# Antibody Fv design against dethiobiotin synthetase BioD

The target is the ATP-dependent dethiobiotin synthetase BioD from a Flavobacteriales bacterium.

Target sequence: MSDKGLFITGIGTDVGKTVASAVITKALEADYWKPIQCGELDNSDSIKIARLTGLKTLPEAYCLQAPMSPHAAADMEGVELSIDEIELPKSDKTIVVEGAGGVIVPFNSTETYLDLMVKLNLPVVLVTRHYLGSINHTMLSWKVLKGAGLNIVALVISGKAHETTESHFVTQMDVPFIRINELKELNSETVAAEAERLKSSIKALIA

Starting Fv, heavy chain (HC) and light chain (LC), each numbered sequentially: VH: DVQLQESGPSLVKPSQTLSLTCSVTGDSMRKLWWSWIRKFPGNRLEYMGYVKPDGDAYYNPSLKSRISITRDTSKNQYYLDLNSVTTEDTATYYCANKMPLYWGQGTLVTVSA VL: DIVLTQSPATLSVTPGNSVSLSCRASQSVSILLHWYQQKSHESPRLLIKFASTLQSGIPSRFSGSGSGTDFTLSINSVETEDFGMYFCQQLSEEPSTFGGGTKLEIK

Predicted complex (target, then binder):
């Protein structure tokens, strides 16, 4: 059922989704897939994950040149983005799928990343980080994912702990909490070490 | 590997409608937005407009009352109709995607009595 | 409409020398500017997209810089195949517009 893959989403941009994806991909010895890359095609998220994990990445469904949100980049370049054209790649391994930005980032005038998550119907990992306003962003993201009927299997907390905030989350969310520590240097050795530390917890998400 | 080829008349009389066809190969019409761009004598380029796969189109306001861009996705073709032409419409007409990255070879259309 | 002014209108150069071509916009276009080359009897060819990104398959002697209103296309060590017309294009506002072009010719 859930051994096909995990969808990594976050409460917003720059909350640690790429590092979390690298750690989870390494812990599962999985294939990695970013469905849509916008900008930085010579240093894409797939390239970064391949460097950080030494593991296989799968071809993106869309590579857009403009360094913008998916709908804006596609509109600028005259590319029709359609969720109907985005299919989970074939693989003998678990696939770690990384989203972009937050939960409802638009693809086009009628569809968002939430629609893609519903189509793919993979277990979802929600990545959060503590900052001013993040409680609200976390709870909004959680409620939107639950309201869509998605199976949220973990909250990943990127970086430093915050006891009162996390105590609140425990009362609201009936899922495992996984902390990915702030890595002093981001490289294949530090990613592997963090993946080993979290291996049992991460493997339990797809059992 | 997208290729585009314009076809249509090379000579049109004033007050008539200029009609051109662009044939697209190597890609599906339903994935990209397709445009017409023209180059006047003297090397001035003008972006005329584009059409989306669903048929929604954008037209340069300078041409809006005279221009129509349509498509037929089953034939992988899209079309330019420019009404009420004058000698000022003499130009080389290119089909292209919206950006553009892909260009047709271009076809010279002369408007003359 | 956004007016793009290219200068110089004609640039004569000996092969092997380097040149810079200018495009100035009547208002900010951010980085939403492309450069094209057009040789005689050919279709335009995209060289630089989004001000500074080299299009796949274009030689590295071509480069672009600038943002806002002032943009430059640079060609290091011009080759005989580089002679022709060069156009800039803005995509910041519809209708998209092109500059009047710079002719690069052998000195």
């Amino acid at each position: 059922m859930s051994d096909k893959g995990l969808f990594i989403t976050g409460i917003g941009t720059d909350v640690g989704k790429t590092v979390a994806s690298a750690v989870i991909t390494k812990a599962l010895e999985a294939d990695y897939w970013k469905p849509i890359q916008c900008g930085e095609l010579d240093n894409s998220d797939s390239i970064k994950i391949a460097r950080l994990t030494g593991l296989k990445t799968l071809p993106e469904a869309y590579c857009l040149q403009a360094p913008m949100s998916p709908h804006a980049a596609a509109d600028m370049e005259g590319v029709e983005l359609s969720i109907d054209e985005i299919e989970l790649p074939k693989s003998d391994k678990t696939i770690v799928v990384e989203g972009a930005g937050g939960v409802i980032v638009p693809f086009n005038s009628t569809e968002t990343y939430l629609d893609l998550m519903v189509k793919l119907n993979l277990p979802v990992v929600l990545v959060t980080r503590h900052y001013l306003g993040s409680i609200n962003h976390t709870m909004l993201s959680w409620k939107v994912l639950k309201g869509a009927g998605l199976n949220i299997v973990a909250l990943v907390i990127s970086g430093k702990a915050h006891e009162t905030t996390e105590s609140h989350f425990v009362t609201q969310m009936d899922v495992p909490f996984i902390r990915i520590n702030e890595l002093k240097e981001l490289n294949s050795e530090t990613v592997a070490a963090e993946a080993e530390r979290l291996k049992s917890s991460i493997k339990a998400l797809i059992a | 590997d997208v290729q585009l080829q314009e076809s249509g008349p090379s000579l049109v009389k004033p007050s008539q409608t200029l009609s051109l066809t662009c044939s697209v190969t190597g890609d599906s019409m339903r994935k990209l937005w397709w445009s017409w761009i023209r180059k006047f004598p003297g090397n001035r380029l003008e972006y005329m407009g584009y059409v989306k796969p669903d048929g929604d189109a954008y037209y340069n306001p300078s041409l809006k009352s005279r221009i129509s861009i349509t498509r037929d996705t089953s034939k992988n073709q899209y079309y330019l109709d420019l009404n009420s032409v004058t000698t000022e419409d003499t130009a080389t007409y290119y089909c292209a995607n919206k950006m553009p990255l892909y260009w047709g070879q271009g076809t010279l259309v002369t408007v003359s009595a | 409409d956004i007016v793009l002014t290219q200068s110089p209108a004609t640039l004569s150069v000996t092969p092997g020398n380097s040149v810079s071509l200018s495009c100035r916009a009547s208002q900010s276009v951010s980085i939403l500017l492309h450069w094209y080359q057009q040789k005689s009897h050919e279709s335009p060819r995209l060289l630089i997209k989004f001000a500074s990104t080299l299009q796949s398959g274009i030689p590295s002697r071509f480069s672009g810089s600038g943002s806002g209103t002032d943009f430059t296309l640079s060609i290091n060590s011009v080759e005989t195949e580089d002679f022709g017309m060069y156009f800039c294009q803005q995509l910041s506002e519809e209708p998209s517009t092109f500059g009047g072009g710079t002719k690069l010719e052998i000195k």

All structures and binding effects described here are computational predictions, not measurements.

## CDR-H2 and the start of CDR-H3

HC P53Y leaves predicted affinity essentially unchanged. The proline in CDR-H2 packs against target E80, and the tyrosine does the same, so the larger ring appears to fit without adding anything on its own. The starting design remains the parent sequence.

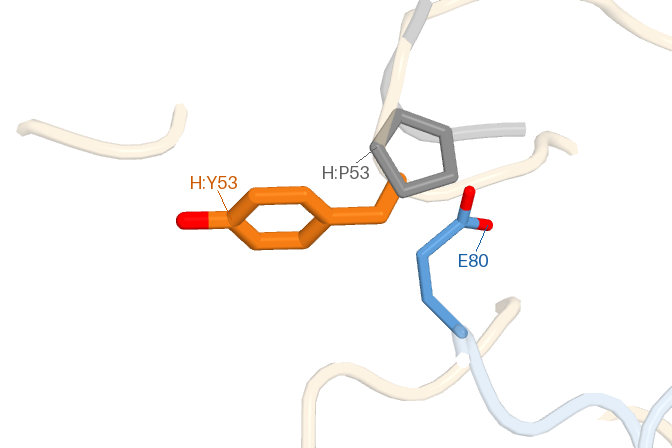
HC P53Y beside target E80, with the old side chain in gray, the new one in orange and target residues in blue. These views use one predicted model apiece and draw its polar contacts as dashes; the text follows the consensus of the predictions, so the two can differ.

HC N97H ranks far lower than the parent sequence and is dropped. The CDR-H3 asparagine only grazes target E77, yet with histidine there the complex cannot be placed reliably. Losing so marginal a contact does not explain the result. The asparagine may instead help shape the loop, in a space too tight for a ring.

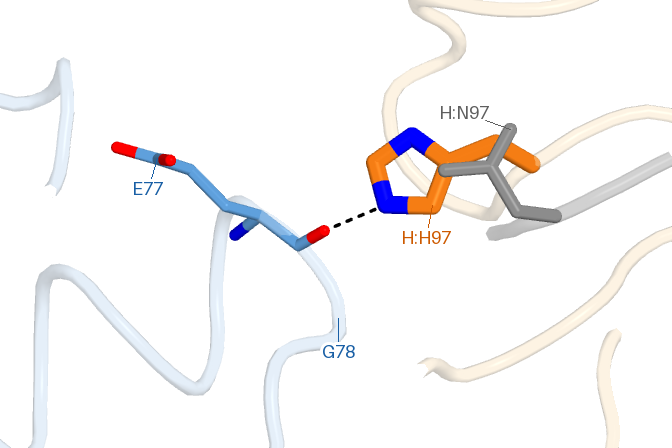
HC N97H with target E77 and G78.

The double mutant HC N97Y/K98T is predicted to impair binding severely and is also set aside. In the parent sequence, HC K98 hydrogen bonds to the backbone of target D75 and lies against G78, while the mutant has no dependable binding geometry. Threonine probably lacks the reach of lysine, and position 97 again receives a ring. Either substitution could be responsible.

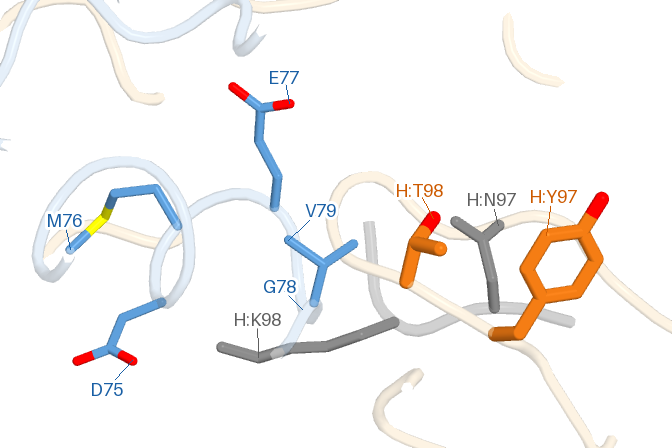
HC N97Y/K98T with target D75, M76, E77, G78 and V79.

## CDR-H1 and the target strand at Y62

Predicted affinity increases with HC R30L/P53Y, which becomes the parent sequence. In CDR-H1, HC R30 forms a salt bridge with target E85, whereas leucine packs against target Y62. The neighboring HC K31 now pairs with E85, so the interface gains a hydrophobic contact while keeping a salt bridge. HC Y53 still rests against target E80. Because HC P53Y alone makes no clear difference, the gain likely comes from HC R30L, although it may depend on having the tyrosine present.

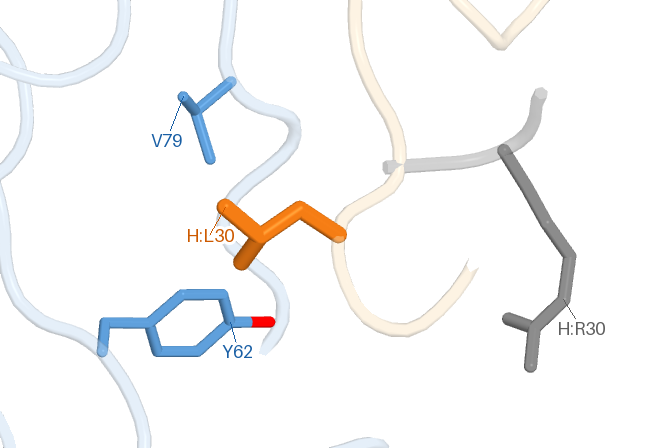
HC R30L with target Y62 and V79, the old binder overlaid on the new pose.

HC L30Y with LC Q55N ranks higher than that parent sequence, and both substitutions are carried forward. The tyrosine keeps the contact with target Y62, extends to V79 and hydrogen bonds to the backbone of C63. A ring with a polar tip suits a site where nonpolar surface adjoins an accessible backbone. LC position 55, in CDR-L2, has no consistent target contact as either residue. The contacts therefore point to the tyrosine, but neither substitution is tested separately.

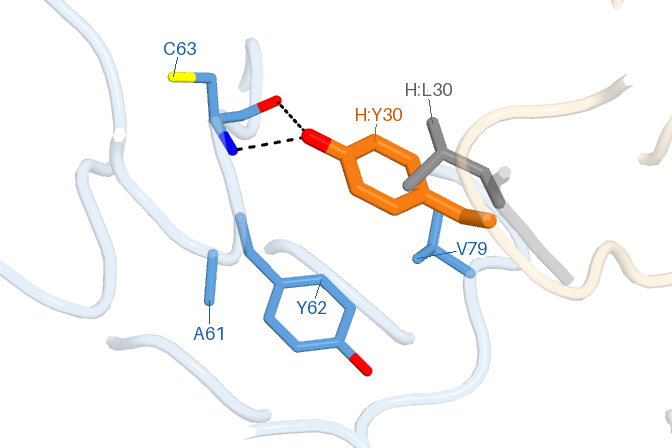
HC L30Y with target A61, Y62, C63 and V79.

## Around the target helix at M76 and E77

LC L91R ranks about level with the parent sequence and is not kept. The CDR-L3 leucine packs against target M76, which the arginine only brushes. Arginine forms no salt bridge in exchange, suggesting that this particular contact contributes little.

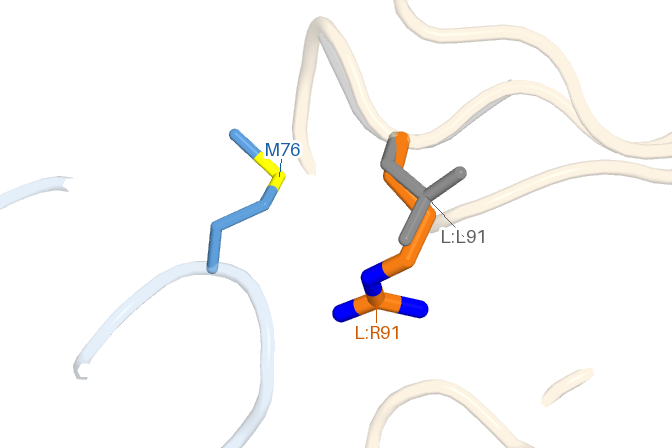
LC L91R beside target M76.

HC L101Y is predicted to improve binding and joins the parent sequence. The CDR-H3 leucine has no lasting contact with the target, but tyrosine both packs against target E77 and hydrogen bonds to it. Its extra length and its hydroxyl are a plausible match for a carboxylate that leucine cannot engage. The surrounding loop also makes new contacts, with HC K98 against target E77 and HC M99 against target Q65.

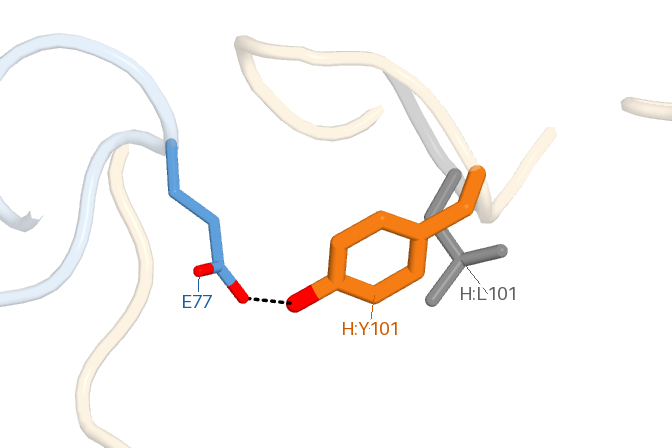
HC L101Y beside target E77.

With HC K98H, predicted affinity decreases, so the lysine stays. Histidine keeps the contact with target G78 but loses the packing on E77, and it hydrogen bonds to the backbone of M76 instead of D75. A long, positively charged side chain probably suits the end of this acidic helix better than a shorter, mostly neutral ring.

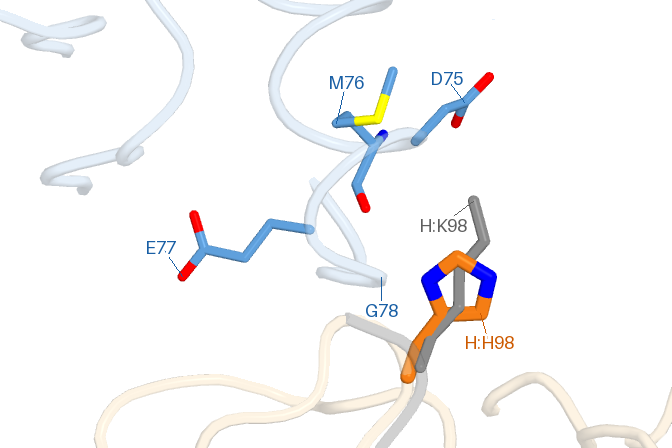
HC K98H with target D75, M76, E77 and G78.

LC F50L has no clear effect on predicted affinity, and the parent sequence is unchanged. The CDR-L2 phenylalanine spans target Q65, A66 and M76, while leucine retains only A66. The ring's broader coverage seems dispensable when a smaller hydrophobic side chain takes its place.

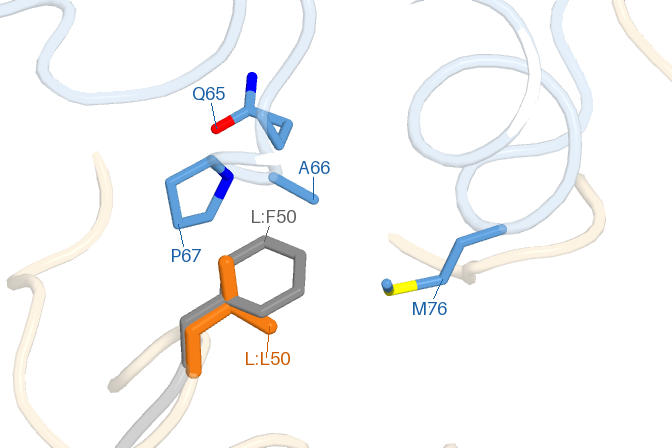
LC F50L with target Q65, A66, P67 and M76.

## Heavy- and light-chain contacts across the site

The mutant combining HC Y30Q and LC K49G ranks lower and is not adopted. Glutamine still lies against target Y62 but gives up the V79 contact and the hydrogen bond to the C63 backbone. LC K49, a framework residue, packs against and hydrogen bonds to target Q65, and glycine does neither. HC Y101 also loses its hold on target E77. New packing of HC L32 on target V79 and LC I31 on target P67 apparently does not compensate. The losses are spread over both chains and cannot be assigned to one substitution.

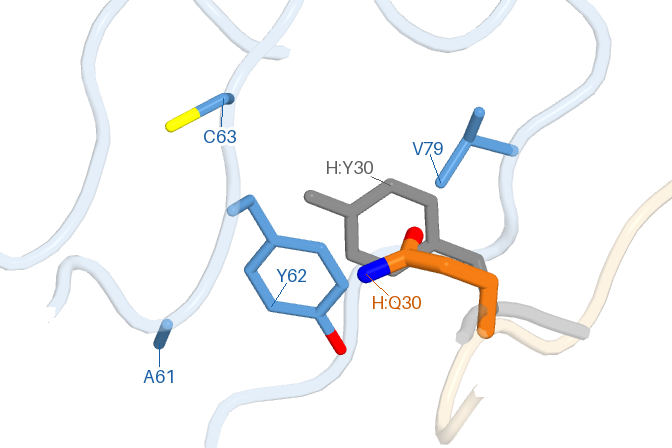
HC Y30Q with target A61, Y62, C63 and V79.

Predicted affinity decreases sharply for HC Y30W with LC F50S, and neither is retained. No reliable bound arrangement emerges, so only the original contacts are known: HC Y30 with target Y62, C63 and V79, and LC F50 with target Q65, A66 and M76. Tryptophan is bulkier than tyrosine and lacks its hydroxyl. Serine removes the hydrophobic character that the tolerated leucine preserves. Either change, or both, might unsettle the interface.

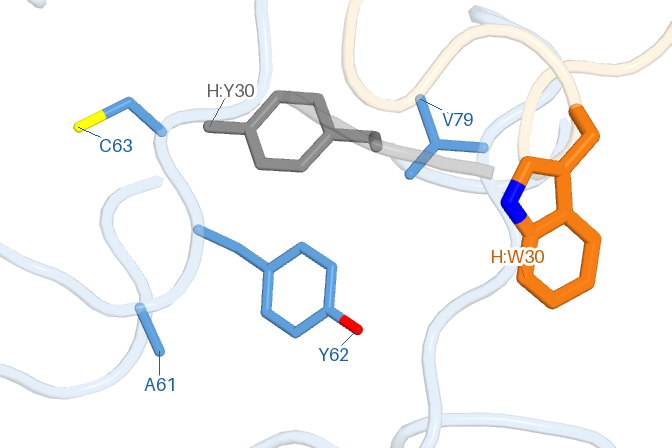
HC Y30W with target A61, Y62, C63 and V79, the mutant overlaid on the earlier design's pose.

HC L32F/Y53A ranks far below the parent sequence, which stands. The CDR-H1 leucine only skims target G78 and V79, whereas phenylalanine packs against V79, and alanine at HC position 53 still touches target E80. Nearby, however, HC Y30 loses its contacts with target Y62, C63 and V79. The added bulk at 32 may displace that tyrosine, or the smaller residue at 53 may leave CDR-H1 less well supported. A local gain in packing can evidently accompany a wider loss.

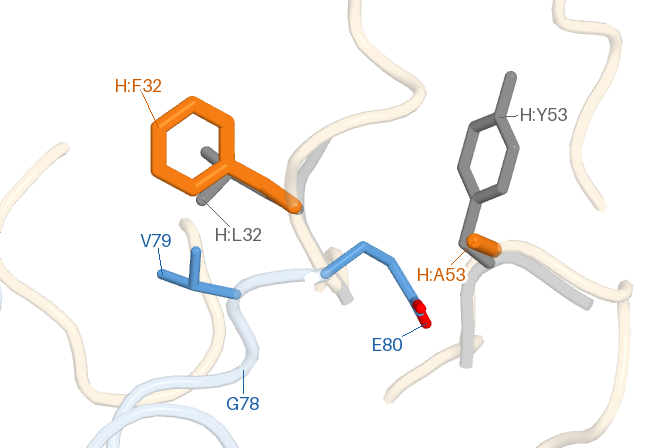
HC L32F/Y53A with target G78, V79 and E80.

Pairing HC K98L with LC L91Y is predicted to impair binding greatly, and the pair is discarded. Leucine keeps the packing against target E77 and G78 but has no charge and cannot make the side-chain hydrogen bond to the D75 backbone. LC Y91 contacts target M76, as its predecessor does. The earlier histidine result makes the lost lysine a likely contributor, though crowding by the new tyrosine cannot be excluded.

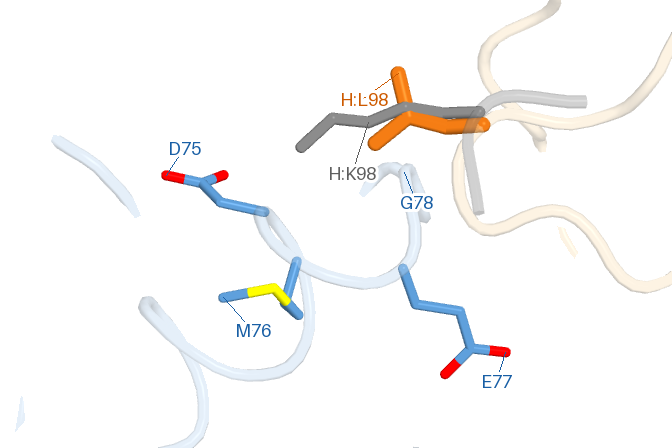
HC K98L with target D75, M76, E77 and G78.

For HC K31D with LC L32P, predicted affinity decreases steeply, and the parent sequence is retained. Aspartate preserves the backbone-to-backbone hydrogen bond with target E80 but loses the salt bridge to E85, placing a negative charge near acidic residues. In CDR-L1, leucine packs against target M68 and M76, while proline reaches only M76 and may distort the loop. HC M99 also loses contact with target E77. Charge repulsion and poorer packing are both plausible causes.

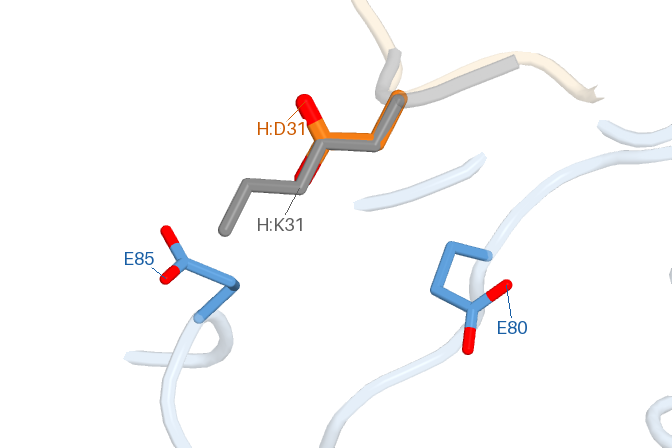
HC K31D with target E80 and E85.

## The overall best design

The best design carries HC R30Y/P53Y/L101Y and LC Q55N. It ranks far higher than the starting Fv, and its interface is predicted with confidence.

Final sequence: VH: DVQLQESGPSLVKPSQTLSLTCSVTGDSMYKLWWSWIRKFPGNRLEYMGYVKYDGDAYYNPSLKSRISITRDTSKNQYYLDLNSVTTEDTATYYCANKMPYYWGQGTLVTVSA VL: DIVLTQSPATLSVTPGNSVSLSCRASQSVSILLHWYQQKSHESPRLLIKFASTLNSGIPSRFSGSGSGTDFTLSINSVETEDFGMYFCQQLSEEPSTFGGGTKLEIK

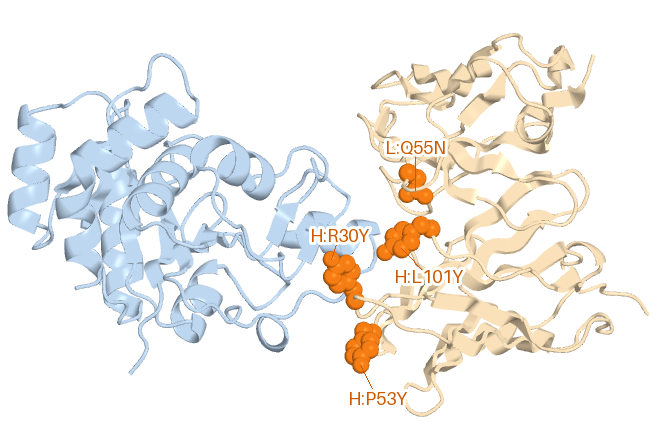
The whole final complex, with the target in pale blue, the binder in pale orange and side chains that differ from the start as orange spheres.

## What this target wants from a binder

The predictions favor tyrosines that combine packing with hydrogen bonding: HC Y30 at target Y62, C63 and V79, and HC Y101 at target E77. They also favor lysines facing the acidic surface, with HC K98 at the D75 backbone and HC K31 paired with E85. HC W33, never varied, packs against target D75 and G78 and hydrogen bonds with G78 and E80.

On the light-chain side, the modelled interface uses hydrophobic LC L32 and F50 around target M68, A66 and M76, with LC K49 at target Q65. There is some latitude, since leucine is tolerated at LC 50, arginine at LC 91, and either proline or tyrosine at HC 53 in the starting background.

The predictions argue against histidine at HC 97 or 98. With less certainty, because the evidence comes from double mutants, they also disfavor other replacements of these two residues, an acid at HC 31, glutamine or tryptophan at HC 30, phenylalanine at HC 32, alanine at HC 53, and proline, glycine, serine or tyrosine at LC 32, 49, 50 or 91, respectively.